User: The target is a retroviral-like aspartic protease family protein from Chloroflexota: MTIFRFGPASGGEPSPIVSIDLTDEISHSTLSNLTALVDTGADGTLIPLNILQEAGFRPSRQRRRFYTAREDQSPEIVIGYSVLLRIGHFELHDVDIYASRSISEIILGRDVLNRLTFTYDGPQSILEILDAG

The starting design is an antibody Fv: VH: DVQLQESGPSLVKPSQTLSLTCSVTGDSITDDDWSWIRKFPGNRLEYMGYVDFNGKANYNPSLKSRISITRDTSKNQYYLDLNSVTTEDTATYYCANRRLDYWGQGTLVTVSA VL: DIVLTQSPATLSVTPGNSVSLSCRASQSVKSYLHWYQQKSHESPRLLIKFASSRVSGIPSRFSGSGSGTDFTLSINSVETEDFGMYFCQQSLNNPFTFGGGTKLEIK

Predicted complex (target, then binder):
Amino acid sequence: MTIFRFGPASGGEPSPIVSIDLTDEISHSTLSNLTALVDTGADGTLIPLNILQEAGFRPSRQRRRFYTAREDQSPEIVIGYSVLLRIGHFELHDVDIYASRSISEIILGRDVLNRLTFTYDGPQSILEILDAG
Amino acid sequence: DVQLQESGPSLVKPSQTLSLTCSVTGDSITDDDWSWIRKFPGNRLEYMGYVDFNGKANYNPSLKSRISITRDTSKNQYYLDLNSVTTEDTATYYCANRRLDYWGQGTLVTVSA
Amino acid sequence: DIVLTQSPATLSVTPGNSVSLSCRASQSVKSYLHWYQQKSHESPRLLIKFASSRVSGIPSRFSGSGSGTDFTLSINSVETEDFGMYFCQQSLNNPFTFGGGTKLEIK
Repeated sequence: MTIFRFGPASGGEPSPIVSIDLTDEISHSTLSNLTALVDTGADGTLIPLNILQEAGFRPSRQRRRFYTAREDQSPEIVIGYSVLLRIGHFELHDVDIYASRSISEIILGRDVLNRLTFTYDGPQSILEILDAG
Repeated sequence: DVQLQESGPSLVKPSQTLSLTCSVTGDSITDDDWSWIRKFPGNRLEYMGYVDFNGKANYNPSLKSRISITRDTSKNQYYLDLNSVTTEDTATYYCANRRLDYWGQGTLVTVSA
Repeated sequence: DIVLTQSPATLSVTPGNSVSLSCRASQSVKSYLHWYQQKSHESPRLLIKFASSRVSGIPSRFSGSGSGTDFTLSINSVETEDFGMYFCQQSLNNPFTFGGGTKLEIK
């Protein structure tokens, strides 16, 4: 069982934030204890590019268009990375995470969330991961 | 979408260099790592090495003194050179990407006098 | 080098029956173990990656399990198109290595 407390948000409601580890499926380089926002409104899982630049991760062939909140701008072409994602004691192989210059936090989207069973407990301000797969 | 095709001689004499070409279509060779694998008579498979997206090669240590894997990004091709071959190098040679999810059709190379 | 030992070497089965193929590693490969099918005169075809992840387009009768040193490929209700060679392969350590294969043949 893995339980995560919501984080405080200035001017907004507490947010479901989790801790994850990422391991590059090709080089086996690892980033540990990363903070990610759980976002059921996001199709894909995104990471700030600067985090990956220091870590020796290898780009995959996957590419994606990422549209910012300003729809009058050209989309960013974001590069995919094939990773092992660990959350608590659960491991998810072959996750495509996309590096973006346009974000400042890791966004855990439905590509990952749809592989988890979890509860969102608003009154207790916790998210609990029950199962993976 | 991604297709790989081996080409080169089917017969090589001992002590010569075995040279093969892999032509890649449907993807740029700068977007992946590209490998050579061989299958000996008797169904034994051997991973020979790869060239990475920066053009740096990584070789099976058992072949390191004899093997060279290079690429030409303008032709979208990569190459195997295996020096000083013997009859023990007779095998079907495959090109593939590093993760081995795309394979060429394979080409049989026989080494004999 | 990590040695992968596949057993049995040959497995005879009547279509419709289920089978399991074994791959054992000489040291832990964690979940970096992959399964391939190779039919006569064809290139290897990736079936299962990372021990248990079925590749898109592979029939659901194929499944993989295990971690560390002991791995299994299962085929439920074998079909005539499934006959051929099956190889395991590890990608944790250089050089990558393959098992010696299991021949699946009609009984």

How does it sit on the target?

Expert: The structures and the effects of each substitution are computed predictions, with nothing measured. Numbering runs sequentially along each chain.

The heavy chain meets a basic stretch of the target, where CDR-H1 residues D27 and D32 form salt bridges with R61, D31 with R63, and D33 with R58. In CDR-H3, R98 and R99 rest on target I26, and R99 also reaches target S82 and D94. The light chain covers target E25, H28, H93 and D94, largely through Y32 and F50.

User: What does heavy D31N/D33S/R98Y do in the first trial?

Expert: It gives a far poorer predicted binder than the start, our baseline, with no reliable pose. Heavy D31 and D33 lose the charges that pair with target R63 and R58, while tyrosine replaces the arginine against target I26. Losing two salt bridges is a plausible cause, but the three substitutions cannot be separated.

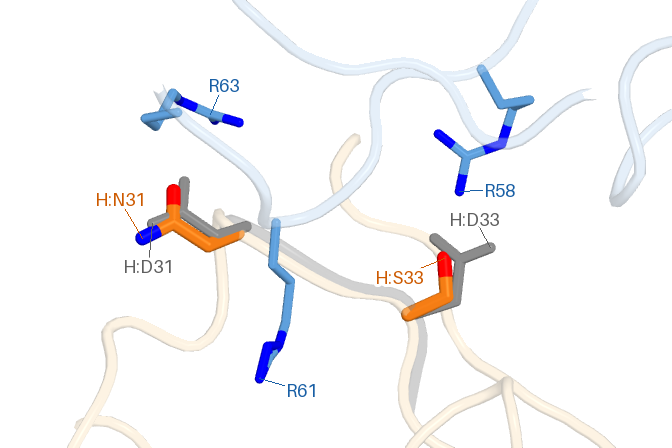
Heavy D31N/D33S overlaid on the baseline pose near target R58, R61 and R63, with old side chains gray, new ones orange and target residues blue. The close-ups each come from a single predicted structure, whose polar contacts are dashed; the text goes by what most predictions agree on, which may be fewer bonds.

User: And heavy Y102K/light S31H?

Expert: This is also a much poorer predicted binder, and its placement is uncertain. In the baseline, heavy Y102 lies against target R61, and light S31 against target H93. Lysine may repel R61, or histidine may crowd H93.

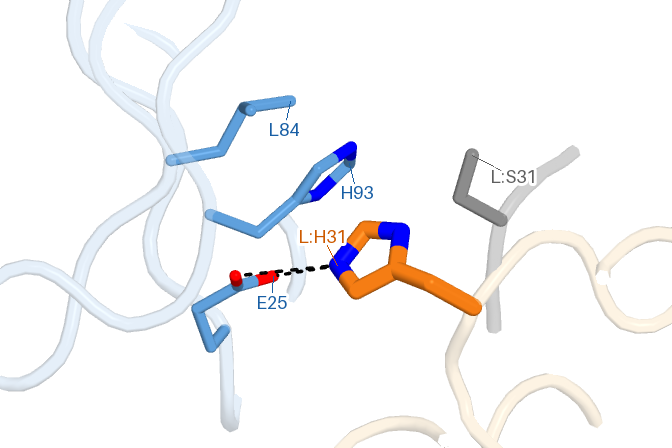
Light S31H with target E25, L84 and H93.

User: What about light F50G alone?

Expert: The variant is a far poorer predicted binder and has no dependable pose. This CDR-L2 phenylalanine touches target E25, H93 and D94 at once. Glycine has no side chain to fill that space, so the ring's packing appears important.

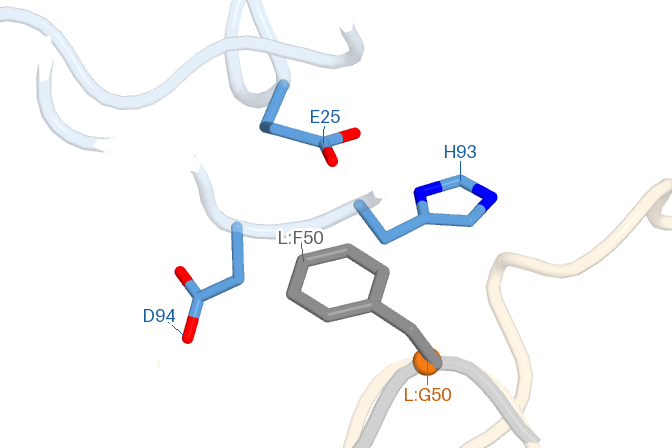
Light F50G overlaid on the baseline pose, with target E25, H93 and D94.

User: How does heavy D32Q/R98W/light L92Y fare?

Expert: It is a much poorer predicted binder that cannot be placed with confidence. Glutamine gives up heavy D32's salt bridge to target R61. Large aromatics replace heavy R98, against target I26, and light L92, which packs against target H28 and hydrogen-bonds to it through the backbone. Lost charge or added bulk could be responsible.

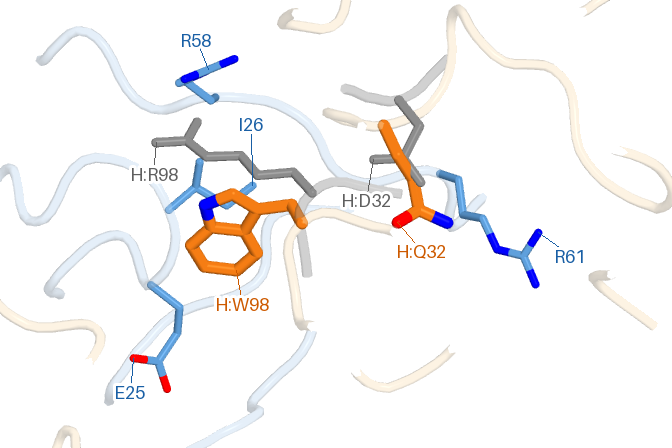
Heavy D32Q/R98W with target E25, I26, R58 and R61.

User: And heavy D31Y/light S31A/Y32K?

Expert: The result is a far poorer predicted binder, again without a clear pose. Heavy D31's pairing with target R63 goes, as does light S31's hydroxyl beside target H93. Light Y32 hydrogen-bonds to target E25 and packs against E25, H28 and H93. Lysine could complement E25's charge but probably cannot replace that broad surface.

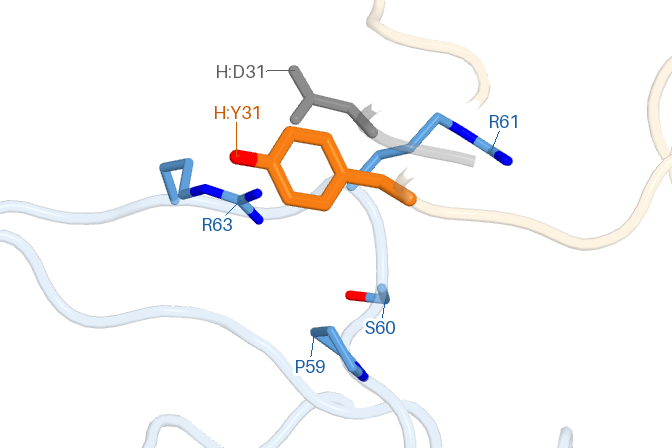
Heavy D31Y with target P59, S60, R61 and R63.

User: What if the trial is heavy D31Y/R98K?

Expert: That pair makes a much poorer predicted binder, with no trustworthy pose. Tyrosine again removes the acid facing target R63. Lysine keeps heavy R98's charge, close to target R58, but lacks its flat guanidinium group and may sit differently on target I26. Neither substitution is tested alone.

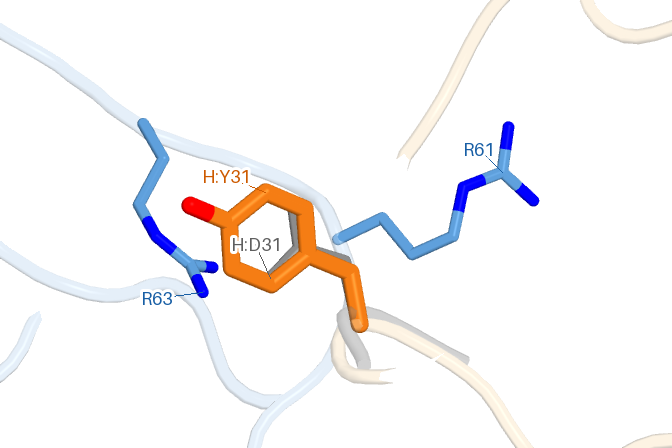
Heavy D31Y with target R61 and R63.

User: What comes of heavy D52G/light Y32I?

Expert: A far poorer predicted binder, whose position is unresolved. Heavy D52, in CDR-H2, only grazes target R58, whereas light Y32 contacts target E25, H28 and H93. Isoleucine lacks both ring and hydroxyl, making it the likelier culprit, though glycine could also loosen CDR-H2.

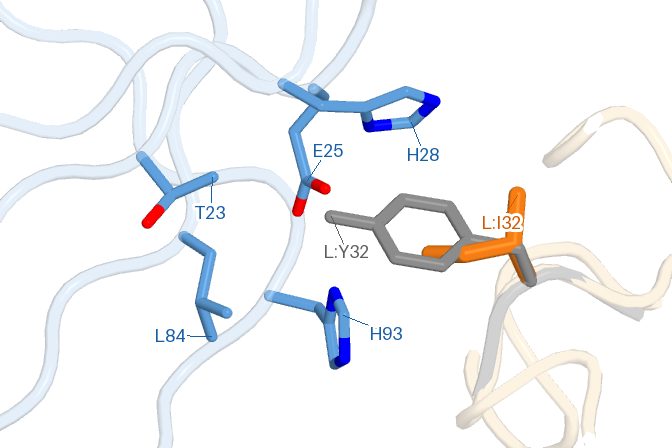
Light Y32I overlaid on the baseline pose, with target T23, E25, H28, L84 and H93.

User: And light S53R?

Expert: This one is a better predicted binder and becomes the baseline. The CDR-L2 serine has no consistent target contact, and the arginine comes near target R115. Two positive charges would ordinarily repel, so that contact does not explain the gain.

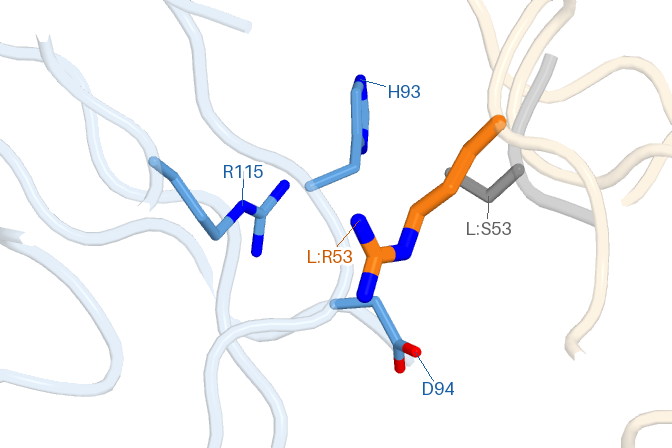
Light S53R with target H93, D94 and R115.

User: How about heavy D52E/light S31G/Y32F?

Expert: Against the new baseline, it is a far poorer predicted binder with no reliable pose. Heavy D52 now forms a salt bridge with target R58, which the longer glutamate may not reproduce. Glycine removes light S31's side chain beside target H93, and phenylalanine loses the hydroxyl that light Y32 offers target E25. Even modest changes may add up.

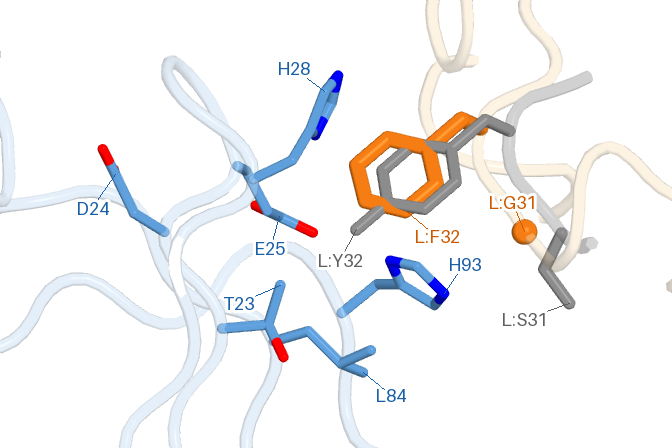
Light S31G/Y32F with target T23, D24, E25, H28, L84 and H93.

User: What does heavy D52T do by itself?

Expert: It makes the design a poorer predicted binder. Aspartate pairs with target R58, while neutral threonine only brushes it, suggesting that negative charge is useful here.

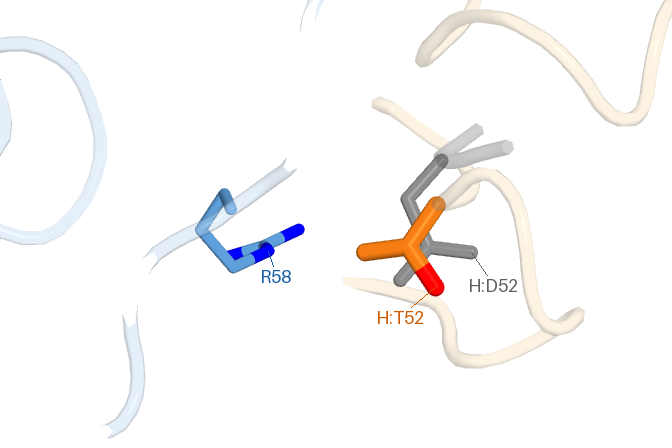
Heavy D52T with target R58.

User: And heavy D32L/Y102F/light F50W?

Expert: Together they yield a much poorer predicted binder, with uncertain placement. Leucine cannot keep heavy D32's salt bridge to target R61, and heavy Y102 loses its hydroxyl beside that same arginine. Tryptophan may also be too large for light F50's place against target E25, H93 and D94.

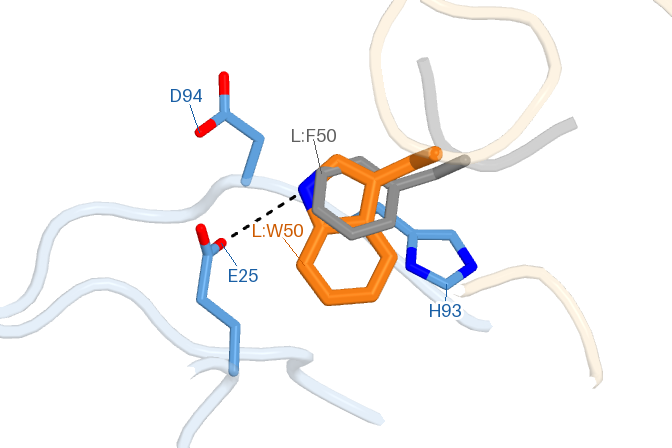
Light F50W with target E25, H93 and D94.

User: What happens with heavy F53D/light S31R/N93S?

Expert: The design is a better predicted binder, and all three substitutions enter the baseline. Heavy position 53 trades packing against target R58 and P59 for a salt bridge with R58. Light R31 rests on target H93 as the serine does, and light position 93 has no lasting contact before or after.

The surroundings shift too. Heavy D52 loses its bridge to R58, and heavy R99 leaves target S82 and D94 to hydrogen-bond with R58's backbone. Heavy D27 gains packing against target R61, and light F96 against target I26. The new acid is a plausible contributor, but its effect is not isolated.

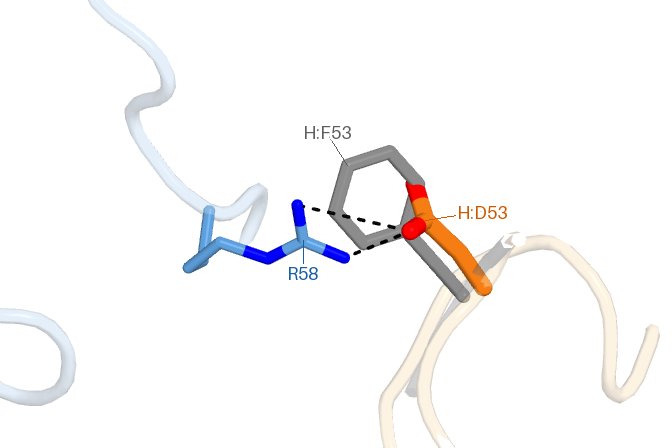
Heavy F53D with target R58, the earlier binder overlaid on the new pose.

User: And heavy D31N/light P95N?

Expert: This pair gives a better predicted binder and is carried forward. By now heavy D31 only grazes target R63, and asparagine touches target R61 just as lightly. Light position 95, in CDR-L3, makes no steady contact with either side chain, so the contacts leave the gain unexplained. Heavy D31N also appears in the first trial, a reminder that a group's outcome says little about each member.

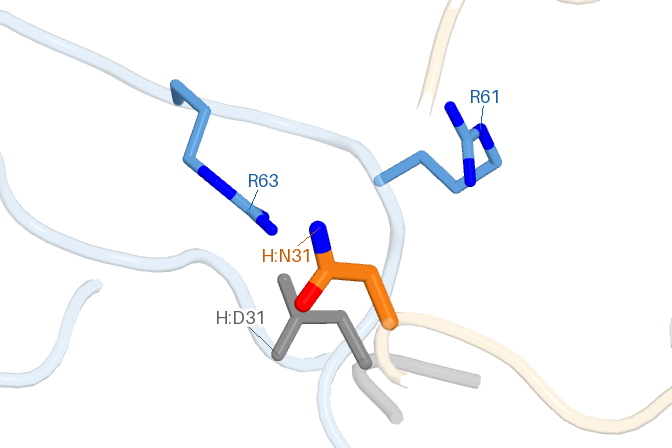
Heavy D31N with target R61 and R63.

User: What about light R53K?

Expert: Lysine makes it a poorer predicted binder. In the current baseline, light R53 both packs against target D94 and forms a salt bridge with it. Lysine keeps the bridge and stays near target R115 but loses the packing, so arginine's shape seems to matter beyond its charge.

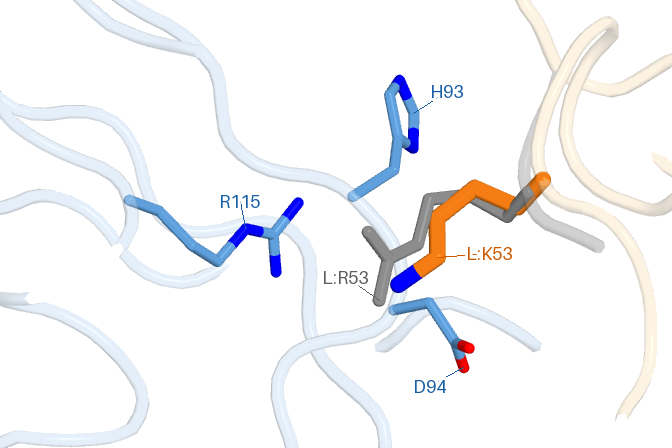
Light R53K with target H93, D94 and R115.

User: And heavy D32Y/light R53L?

Expert: That variant is a poorer predicted binder than the baseline. Tyrosine packs against target S60 and R61, and leucine against target H93 and D94, but each gives up a salt bridge, to R61 and D94 respectively. Heavy D27 also loses its hold on R61, although heavy Y102 gains a hydrogen bond there. The new contacts apparently do not repay the lost charge pairs.

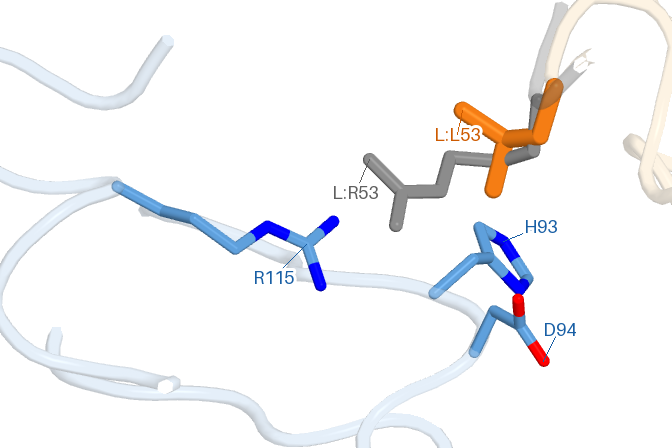
Light R53L with target H93, D94 and R115.

User: How does heavy D33N fare?

Expert: It is a far poorer predicted binder. Asparagine is about the size of aspartate, yet the salt bridge to target R58 dwindles to a faint touch. Heavy D52 picks up a bridge to R58, but heavy R99 loses its contacts with target I26 and R58's backbone. The charge at heavy position 33 seems to organize this whole patch.

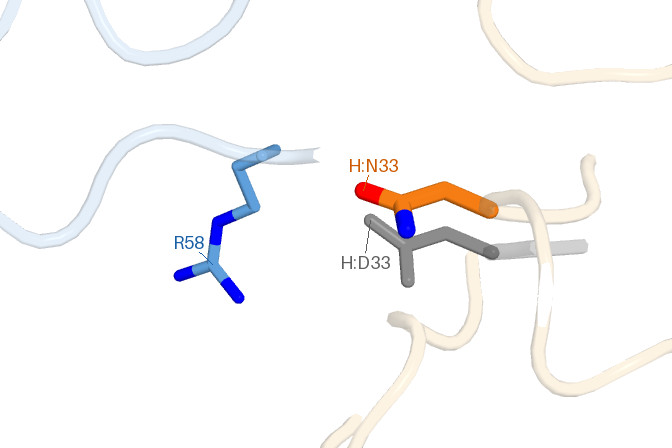
Heavy D33N with target R58.

User: Which design is best overall, and what does this target want?

Expert: The best carries heavy D31N/F53D and light S31R/S53R/N93S/P95N. It is a far better predicted binder than the start, with a confidently modelled interface.

Its sequences are: VH: DVQLQESGPSLVKPSQTLSLTCSVTGDSITNDDWSWIRKFPGNRLEYMGYVDDNGKANYNPSLKSRISITRDTSKNQYYLDLNSVTTEDTATYYCANRRLDYWGQGTLVTVSA VL: DIVLTQSPATLSVTPGNSVSLSCRASQSVKRYLHWYQQKSHESPRLLIKFASRRVSGIPSRFSGSGSGTDFTLSINSVETEDFGMYFCQQSLSNNFTFGGGTKLEIK

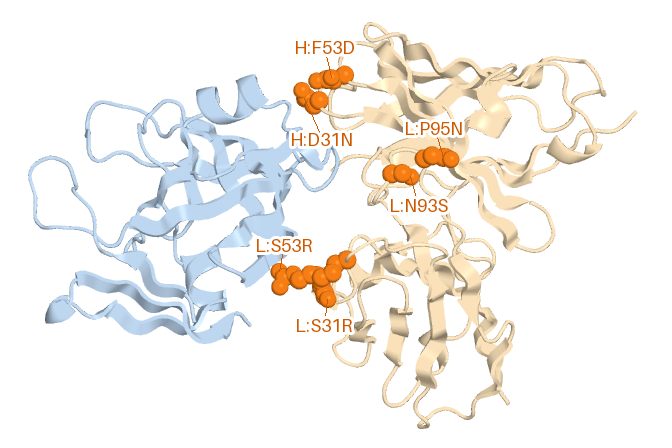
The whole final complex, with the target pale blue, the binder pale orange and side chains that differ from the start as orange spheres.

The predictions favor acids facing the target's loop arginines: heavy D33 and D53 at R58, and heavy D27 and D32 at R61, where heavy V2 and Y102 add packing. Heavy D33 has the clearest support, while heavy position 31 does not need its charge in the final design. Heavy R98 and R99, with light F96, cover target I26.

Around target E25, H28 and H93, the predictions favor the rings of light Y32 and F50, with light R31 against H93 and backbone hydrogen bonds from light S91 and L92 to H28. Target D94 suits positive partners, namely light K49 and, at light position 53, arginine in preference to lysine or serine.

Single substitutions argue against neutralizing heavy D33, stripping light F50 of its ring or, at least before heavy D53 is present, replacing heavy D52 with threonine. Replacing heavy D32, R98 or Y102, or light Y32, also looks unfavorable in the predictions, though that evidence comes only from combined substitutions.